# Antibody variants against a Streptomyces recombinase-domain protein

The target was a resolvase/invertase-type recombinase catalytic domain-containing protein from Streptomyces.

Target sequence: MNDSLWGRLSAEGQQEVDRLIAAGRNVQAILVMRECATGLKPGIHECVDLLDWRFIALRQASDER

Starting antibody Fv, numbered sequentially along each chain: VH: QVQLVQSGAEVKKPGASVKVSCKASGYTFDFYFTHWVRQAPGQGLEWMGVILYNGGITKYAPRLQDRVTMTRDTSTSTVYMELSSLRSEDTAVYYCARPDYDLDDIDFSKAYWGQGTTVTVSS VL: DVVMTQSPLSLPVTLGQPASISCKSSQSLLLSDGINLLNWFQQRPGQSPRRLIYKASTRDSGVPDRFSGSGSGTDFTLKISRVEAEDVGVYYCMQSIYLPWTFGQGTRLEIK

All structures and binding effects here are computed estimates that experiments would have to confirm.

## Heavy CDR-H2 beside target Glu16

The first step, heavy N54S in CDR-H2, made the modelled interaction stronger. Heavy Asn54 had only grazed target Glu16, and the smaller serine lay lightly against both Glu16 and Arg19 on the same target helix. Nearby, heavy Leu52 settled against Glu16 while heavy Tyr53 lost its hydrogen bond to it. A shorter polar side chain may have let the loop sit more comfortably. The substitution was carried forward.

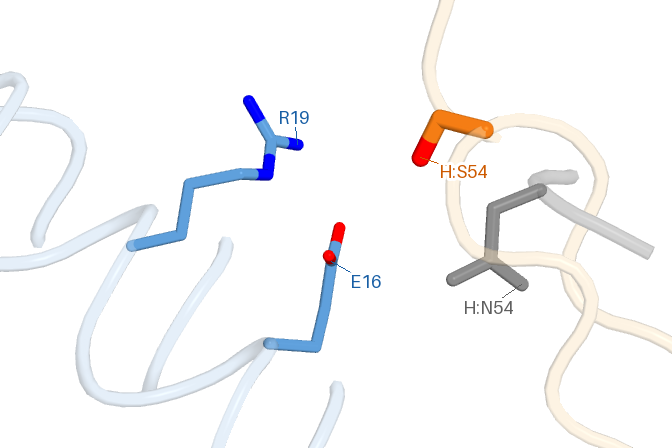
Heavy N54S beside target Glu16 and Arg19, with the old side chain in gray, the new one in orange and target residues in blue. The close-ups each come from a single predicted structure, whose polar contacts are dashed; the text goes by what most predictions agree on, which may be fewer bonds.

Next door, heavy G55D left the modelled interaction far weaker. Where glycine had hardly reached target Glu16, aspartate pressed a second negative charge against it. Heavy Leu52 lost its contact there, and the salt bridge from heavy Asp30 to target Arg25 disappeared. Repulsion was the likely cause, although losing glycine's backbone freedom could also have mattered. Glycine stayed.

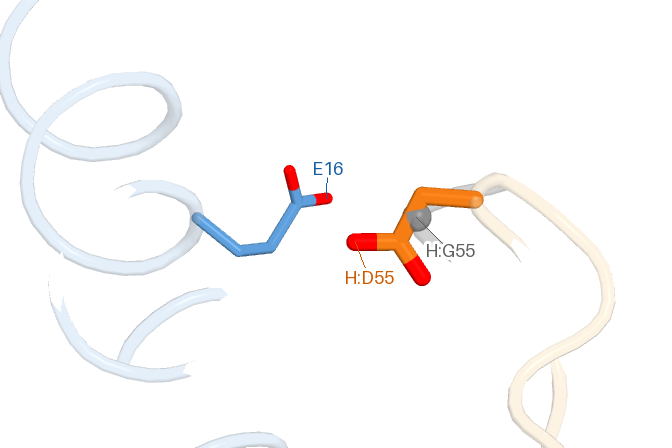
Heavy G55D next to target Glu16.

## The hydrophobic contacts and their charged borders

With heavy F33I in CDR-H1, the predicted interaction became much weaker, and the substitution was dropped. Heavy Phe33 had rested on target Leu31, Glu35 and Cys36. The variant could not be placed reliably, so its contacts are unknown, but a short, branched isoleucine probably could not cover this helical surface as the ring had.

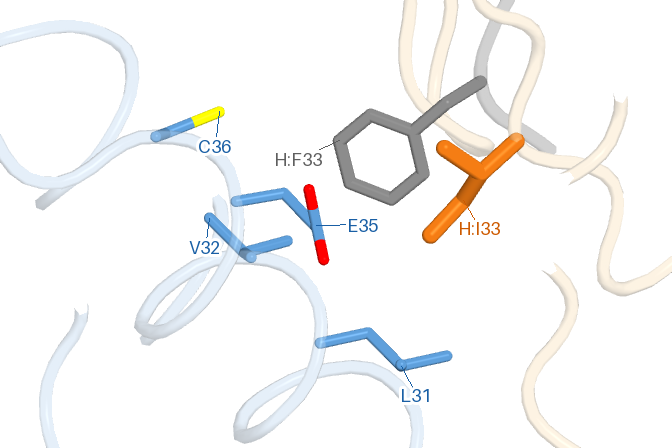
Heavy F33I with target Leu31, Val32, Glu35 and Cys36.

Heavy K59W + L103F, in CDR-H2 and CDR-H3, greatly weakened the modelled interaction. In the best design so far, heavy Lys59 skimmed target Cys36 and Thr38, and heavy Leu103 lay against target Gln28. Larger aromatic groups may have crowded these sites, but the variant had no dependable binding geometry and neither substitution was tested alone. Both were discarded.

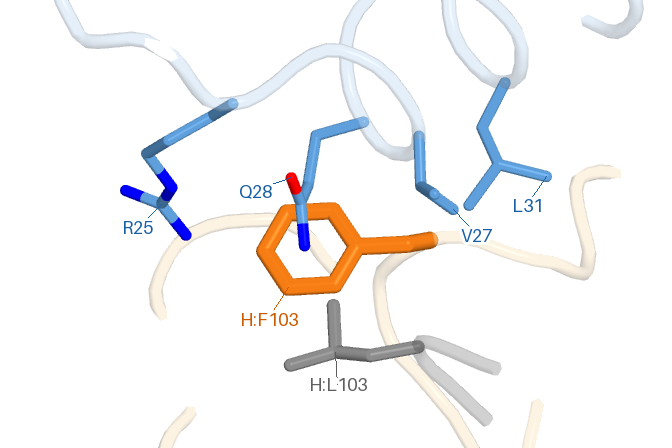
Heavy L103F, overlaid on the earlier design's pose, with target Arg25, Val27, Gln28 and Leu31.

Heavy D30S in CDR-H1 gave a far weaker computed interaction. Heavy Asp30 had formed a salt bridge with target Arg25, whereas the short, neutral serine found no lasting partner. This single substitution suggested that the charge pair was an important anchor, and aspartate was retained.

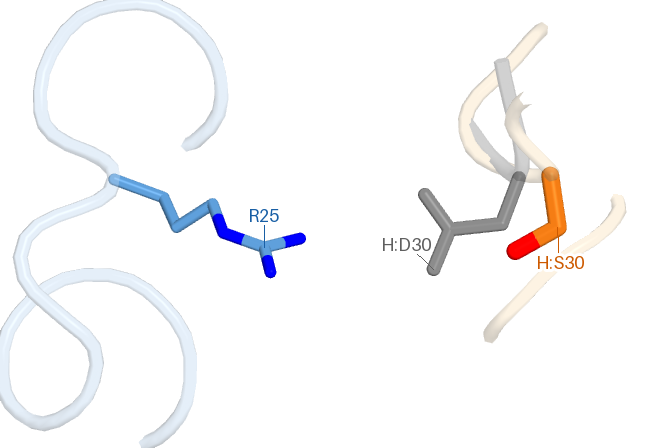
Heavy D30S and target Arg25.

The next step combined light L31V + I97W, in CDR-L1 and CDR-L3, and the modelled interaction weakened sharply. Light Leu31 had leaned on Lys41 in a target loop, while light Ile97 touched target Leu40 and made a backbone-to-backbone hydrogen bond with Lys41. How the variant sat on the target was uncertain. Lost reach from valine, excess bulk from tryptophan or both could have been responsible, and neither was kept.

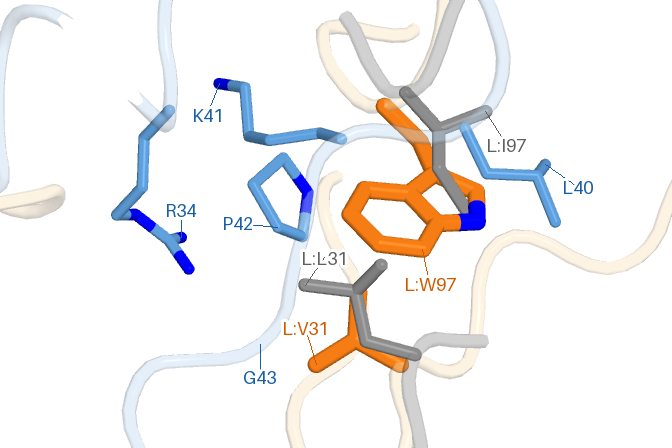
Light L31V + I97W with target Arg34, Leu40, Lys41, Pro42 and Gly43.

After heavy Y101R in CDR-H3, the predicted interaction was weaker. Heavy Tyr101 had covered target Leu31, which arginine only brushed. Heavy Leu103 picked up a contact with that leucine and heavy Ser54 hydrogen-bonded to target Glu16, but heavy Ile106 left target Val27 and heavy Asp107 lost its salt bridge to target Arg34. A flexible cation was presumably a poor replacement for a ring on this nonpolar patch, so tyrosine remained.

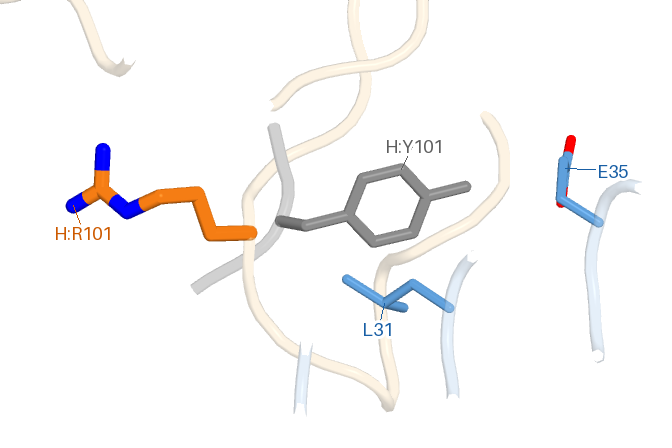
Heavy Y101R near target Leu31 and Glu35.

Heavy F31T + I106M, in CDR-H1 and CDR-H3, weakened the modelled interaction and was set aside. Heavy Phe31 had spanned target Gln28, Leu31 and Val32, of which threonine reached only Gln28. Heavy Met106 still met target Ile44 but exchanged target Val27 and Leu31 for Ile30. The salt bridge to target Arg34 also went, and new contacts elsewhere, including hydrogen bonds from CDR-H2, did not compensate. Uncovering target Leu31 was a plausible cost, though it cannot be assigned to either substitution alone.

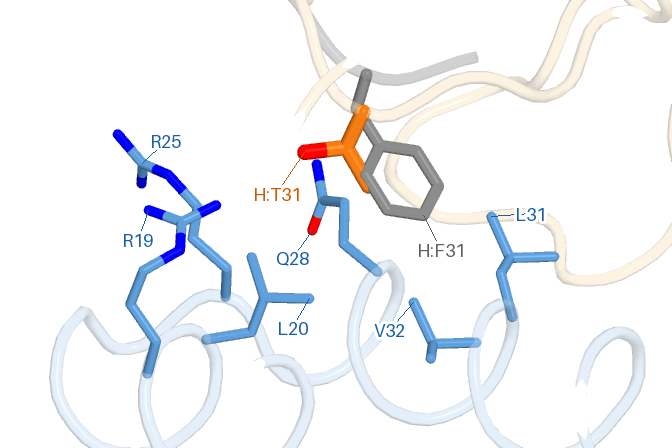
Heavy F31T with target Arg19, Leu20, Arg25, Gln28, Leu31 and Val32.

## Light CDR-L3 along the target loop

Light S96D + I97L produced a weaker computed interaction than the best design so far and was not adopted. Both positions preserved their backbone hydrogen bonds to target Lys41, and light Leu97 still lay against target Leu40. Farther away, heavy Ser54 gained a hydrogen bond to target Glu16 and heavy Ile106 lost contact with target Val27. These contacts did not clearly explain the result.

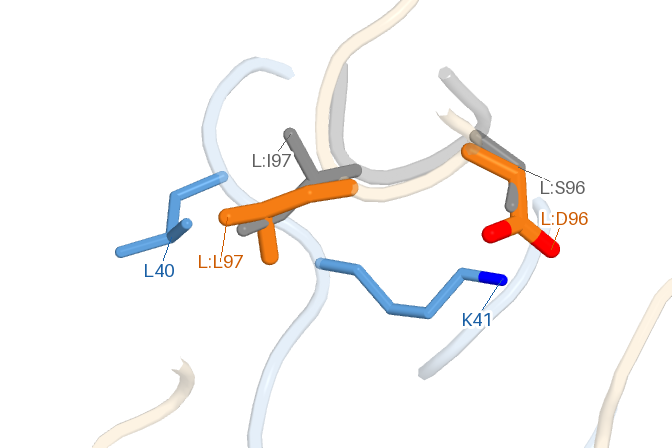
Light S96D + I97L alongside target Leu40 and Lys41.

Light Y98L strengthened the modelled interaction and became part of the best design so far. Leucine sat against target Gly39 and Leu40, just as tyrosine had. Across the interface, hydrogen bonds appeared from heavy Ser54 to target Glu16 and from heavy Lys59 to the backbone of target Cys36. The smaller aliphatic side chain may have fitted the loop better and eased the seating of the whole Fv.

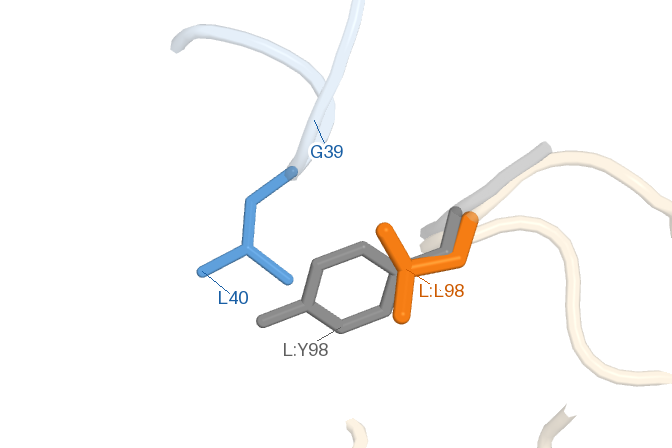
Light Y98L beside target Gly39 and Leu40.

## Heavy and light loops across the binding face

Heavy F31R + I57L, in CDR-H1 and CDR-H2, made the predicted interaction far weaker. Heavy Arg31 gave up the ring's contacts with target Gln28, Leu31 and Val32 and brought positive charge close to target Arg25, although heavy Phe33 now reached Val32. Heavy Leu57 kept isoleucine's contacts with target Glu12 and Glu16 and added Gly13. Arginine looked the likelier problem, but this step could not separate the two, and both were rejected.

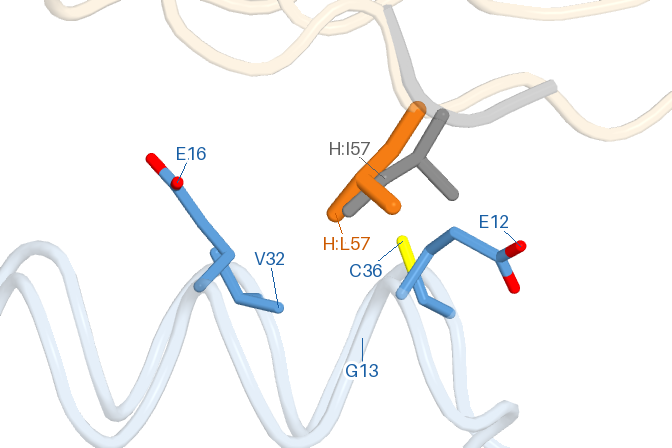
Heavy I57L with target Glu12, Gly13, Glu16, Val32 and Cys36.

With heavy S54D, the modelled interaction got weaker, so serine stayed. Aspartate made a salt bridge to target Arg19, but it replaced serine's hydrogen bond to target Glu16 with a close approach of like charges. Together with the earlier comparison against asparagine, this suggested that a small, neutral hydroxyl best suited a site bordered by opposite charges.

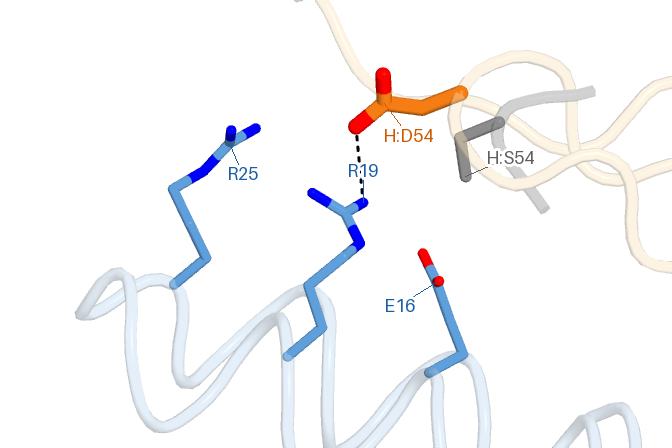
Heavy S54D near target Glu16, Arg19 and Arg25.

Light L98F in CDR-L3 weakened the computed interaction. Phenylalanine touched the same target residues, Gly39 and Leu40, so the contacts alone offered no explanation. Leucine, which was retained, had now outranked both aromatic residues, pointing to the ring's size or shape more than to tyrosine's hydroxyl.

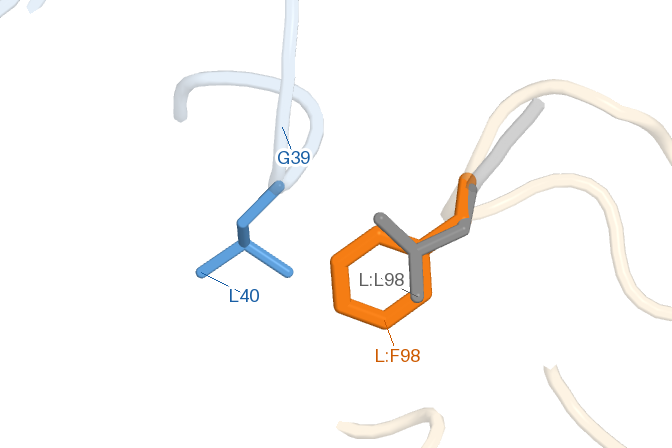
Light L98F with target Gly39 and Leu40.

For heavy L52N + light I97L, the modelled interaction was much weaker, and neither was carried forward. In CDR-H2, heavy Leu52 had rested against target Glu16, while asparagine made only glancing contact with target Glu16 and Val32. Heavy Phe33 also gained a contact with Val32. Light Leu97 preserved the packing and backbone hydrogen bond of isoleucine. Looser CDR-H2 packing may have hurt, but light I97L had also appeared in an earlier unfavorable pair and could not be assumed harmless.

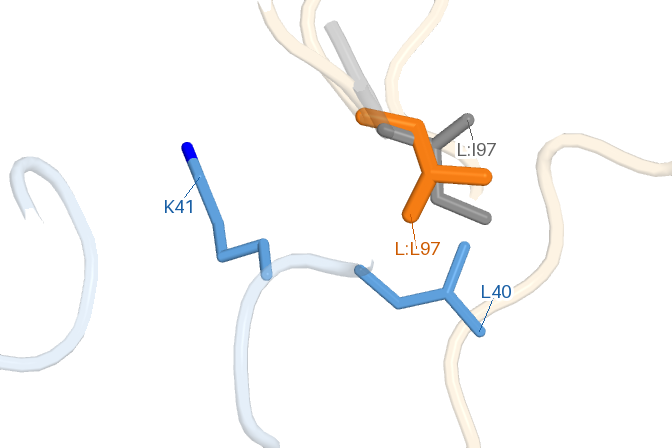
Light I97L beside target Leu40 and Lys41.

## The base of heavy CDR-H3

Heavy P99Y + A111I made the modelled interaction far stronger, and both were kept. Neither position had a persistent target contact before or after. Elsewhere, heavy Ile57 gained contacts with target Gly13 and Cys36, and heavy Tyr101 with target Glu35, while Cys36 lost its contact with heavy Phe33 and its hydrogen bond from heavy Lys59. The effect was probably indirect, with larger side chains supporting or reshaping CDR-H3, and the share of each substitution is unknown.

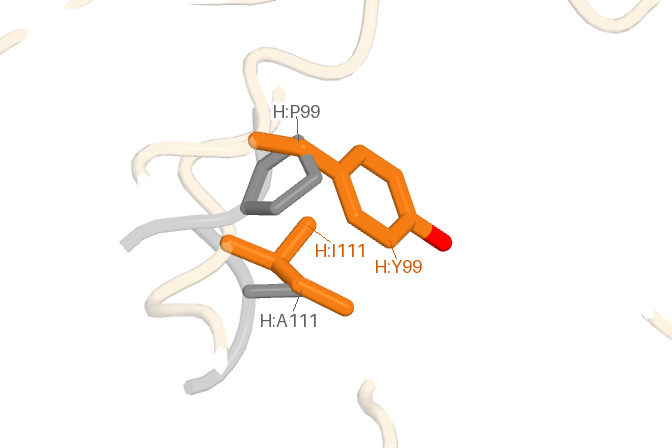
Heavy P99Y + A111I, with no target residue close enough to be drawn.

## The whole interface

The best design overall carried heavy N54S + P99Y + A111I and light Y98L, and its predicted interaction was far stronger than that of the starting design.

Final sequence: VH: QVQLVQSGAEVKKPGASVKVSCKASGYTFDFYFTHWVRQAPGQGLEWMGVILYSGGITKYAPRLQDRVTMTRDTSTSTVYMELSSLRSEDTAVYYCARYDYDLDDIDFSKIYWGQGTTVTVSS VL: DVVMTQSPLSLPVTLGQPASISCKSSQSLLLSDGINLLNWFQQRPGQSPRRLIYKASTRDSGVPDRFSGSGSGTDFTLKISRVEAEDVGVYYCMQSILLPWTFGQGTRLEIK

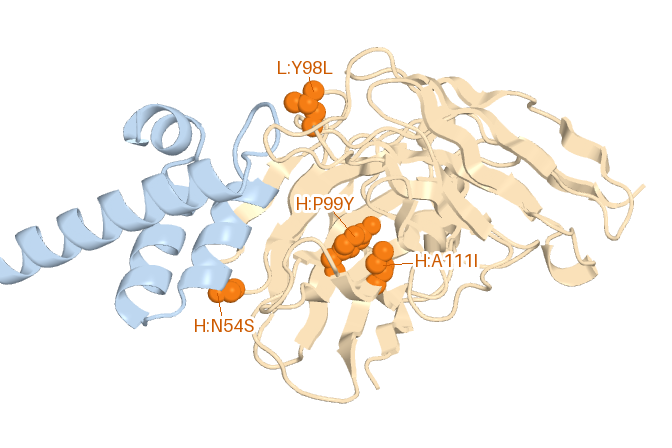
The final complex, with the target in pale blue, the binder in pale orange and side chains that differ from the start as orange spheres.

The predictions favor broad hydrophobic coverage of the helix around target Leu31, supplied by the rings of heavy Phe31, Phe33 and Tyr101 with aliphatic heavy Leu103 and Ile106 alongside. Acidic side chains border this patch, heavy Asp30 pairing with target Arg25 and heavy Asp107 with target Arg34, though only the former was tested directly.

Near target Glu16, they favor uncharged residues: heavy Leu52 and Ile57 for packing, a small hydrogen-bonding Ser54, and Gly55. Along the target loop from Gly39 to Lys41, they favor light Ser96 and Ile97, which provide backbone hydrogen bonds, and leucine over an aromatic ring at light position 98. Behind the contact surface, the bulky pair of heavy Tyr99 and Ile111 is preferred.

They argue against acids beside target Glu16, shrinking or charging the central aromatic residues and removing the partner of target Arg25. Less certainly, since the evidence came from paired substitutions, they also disfavor a positive charge near that arginine and large rings at heavy positions 59 and 103 or light position 97.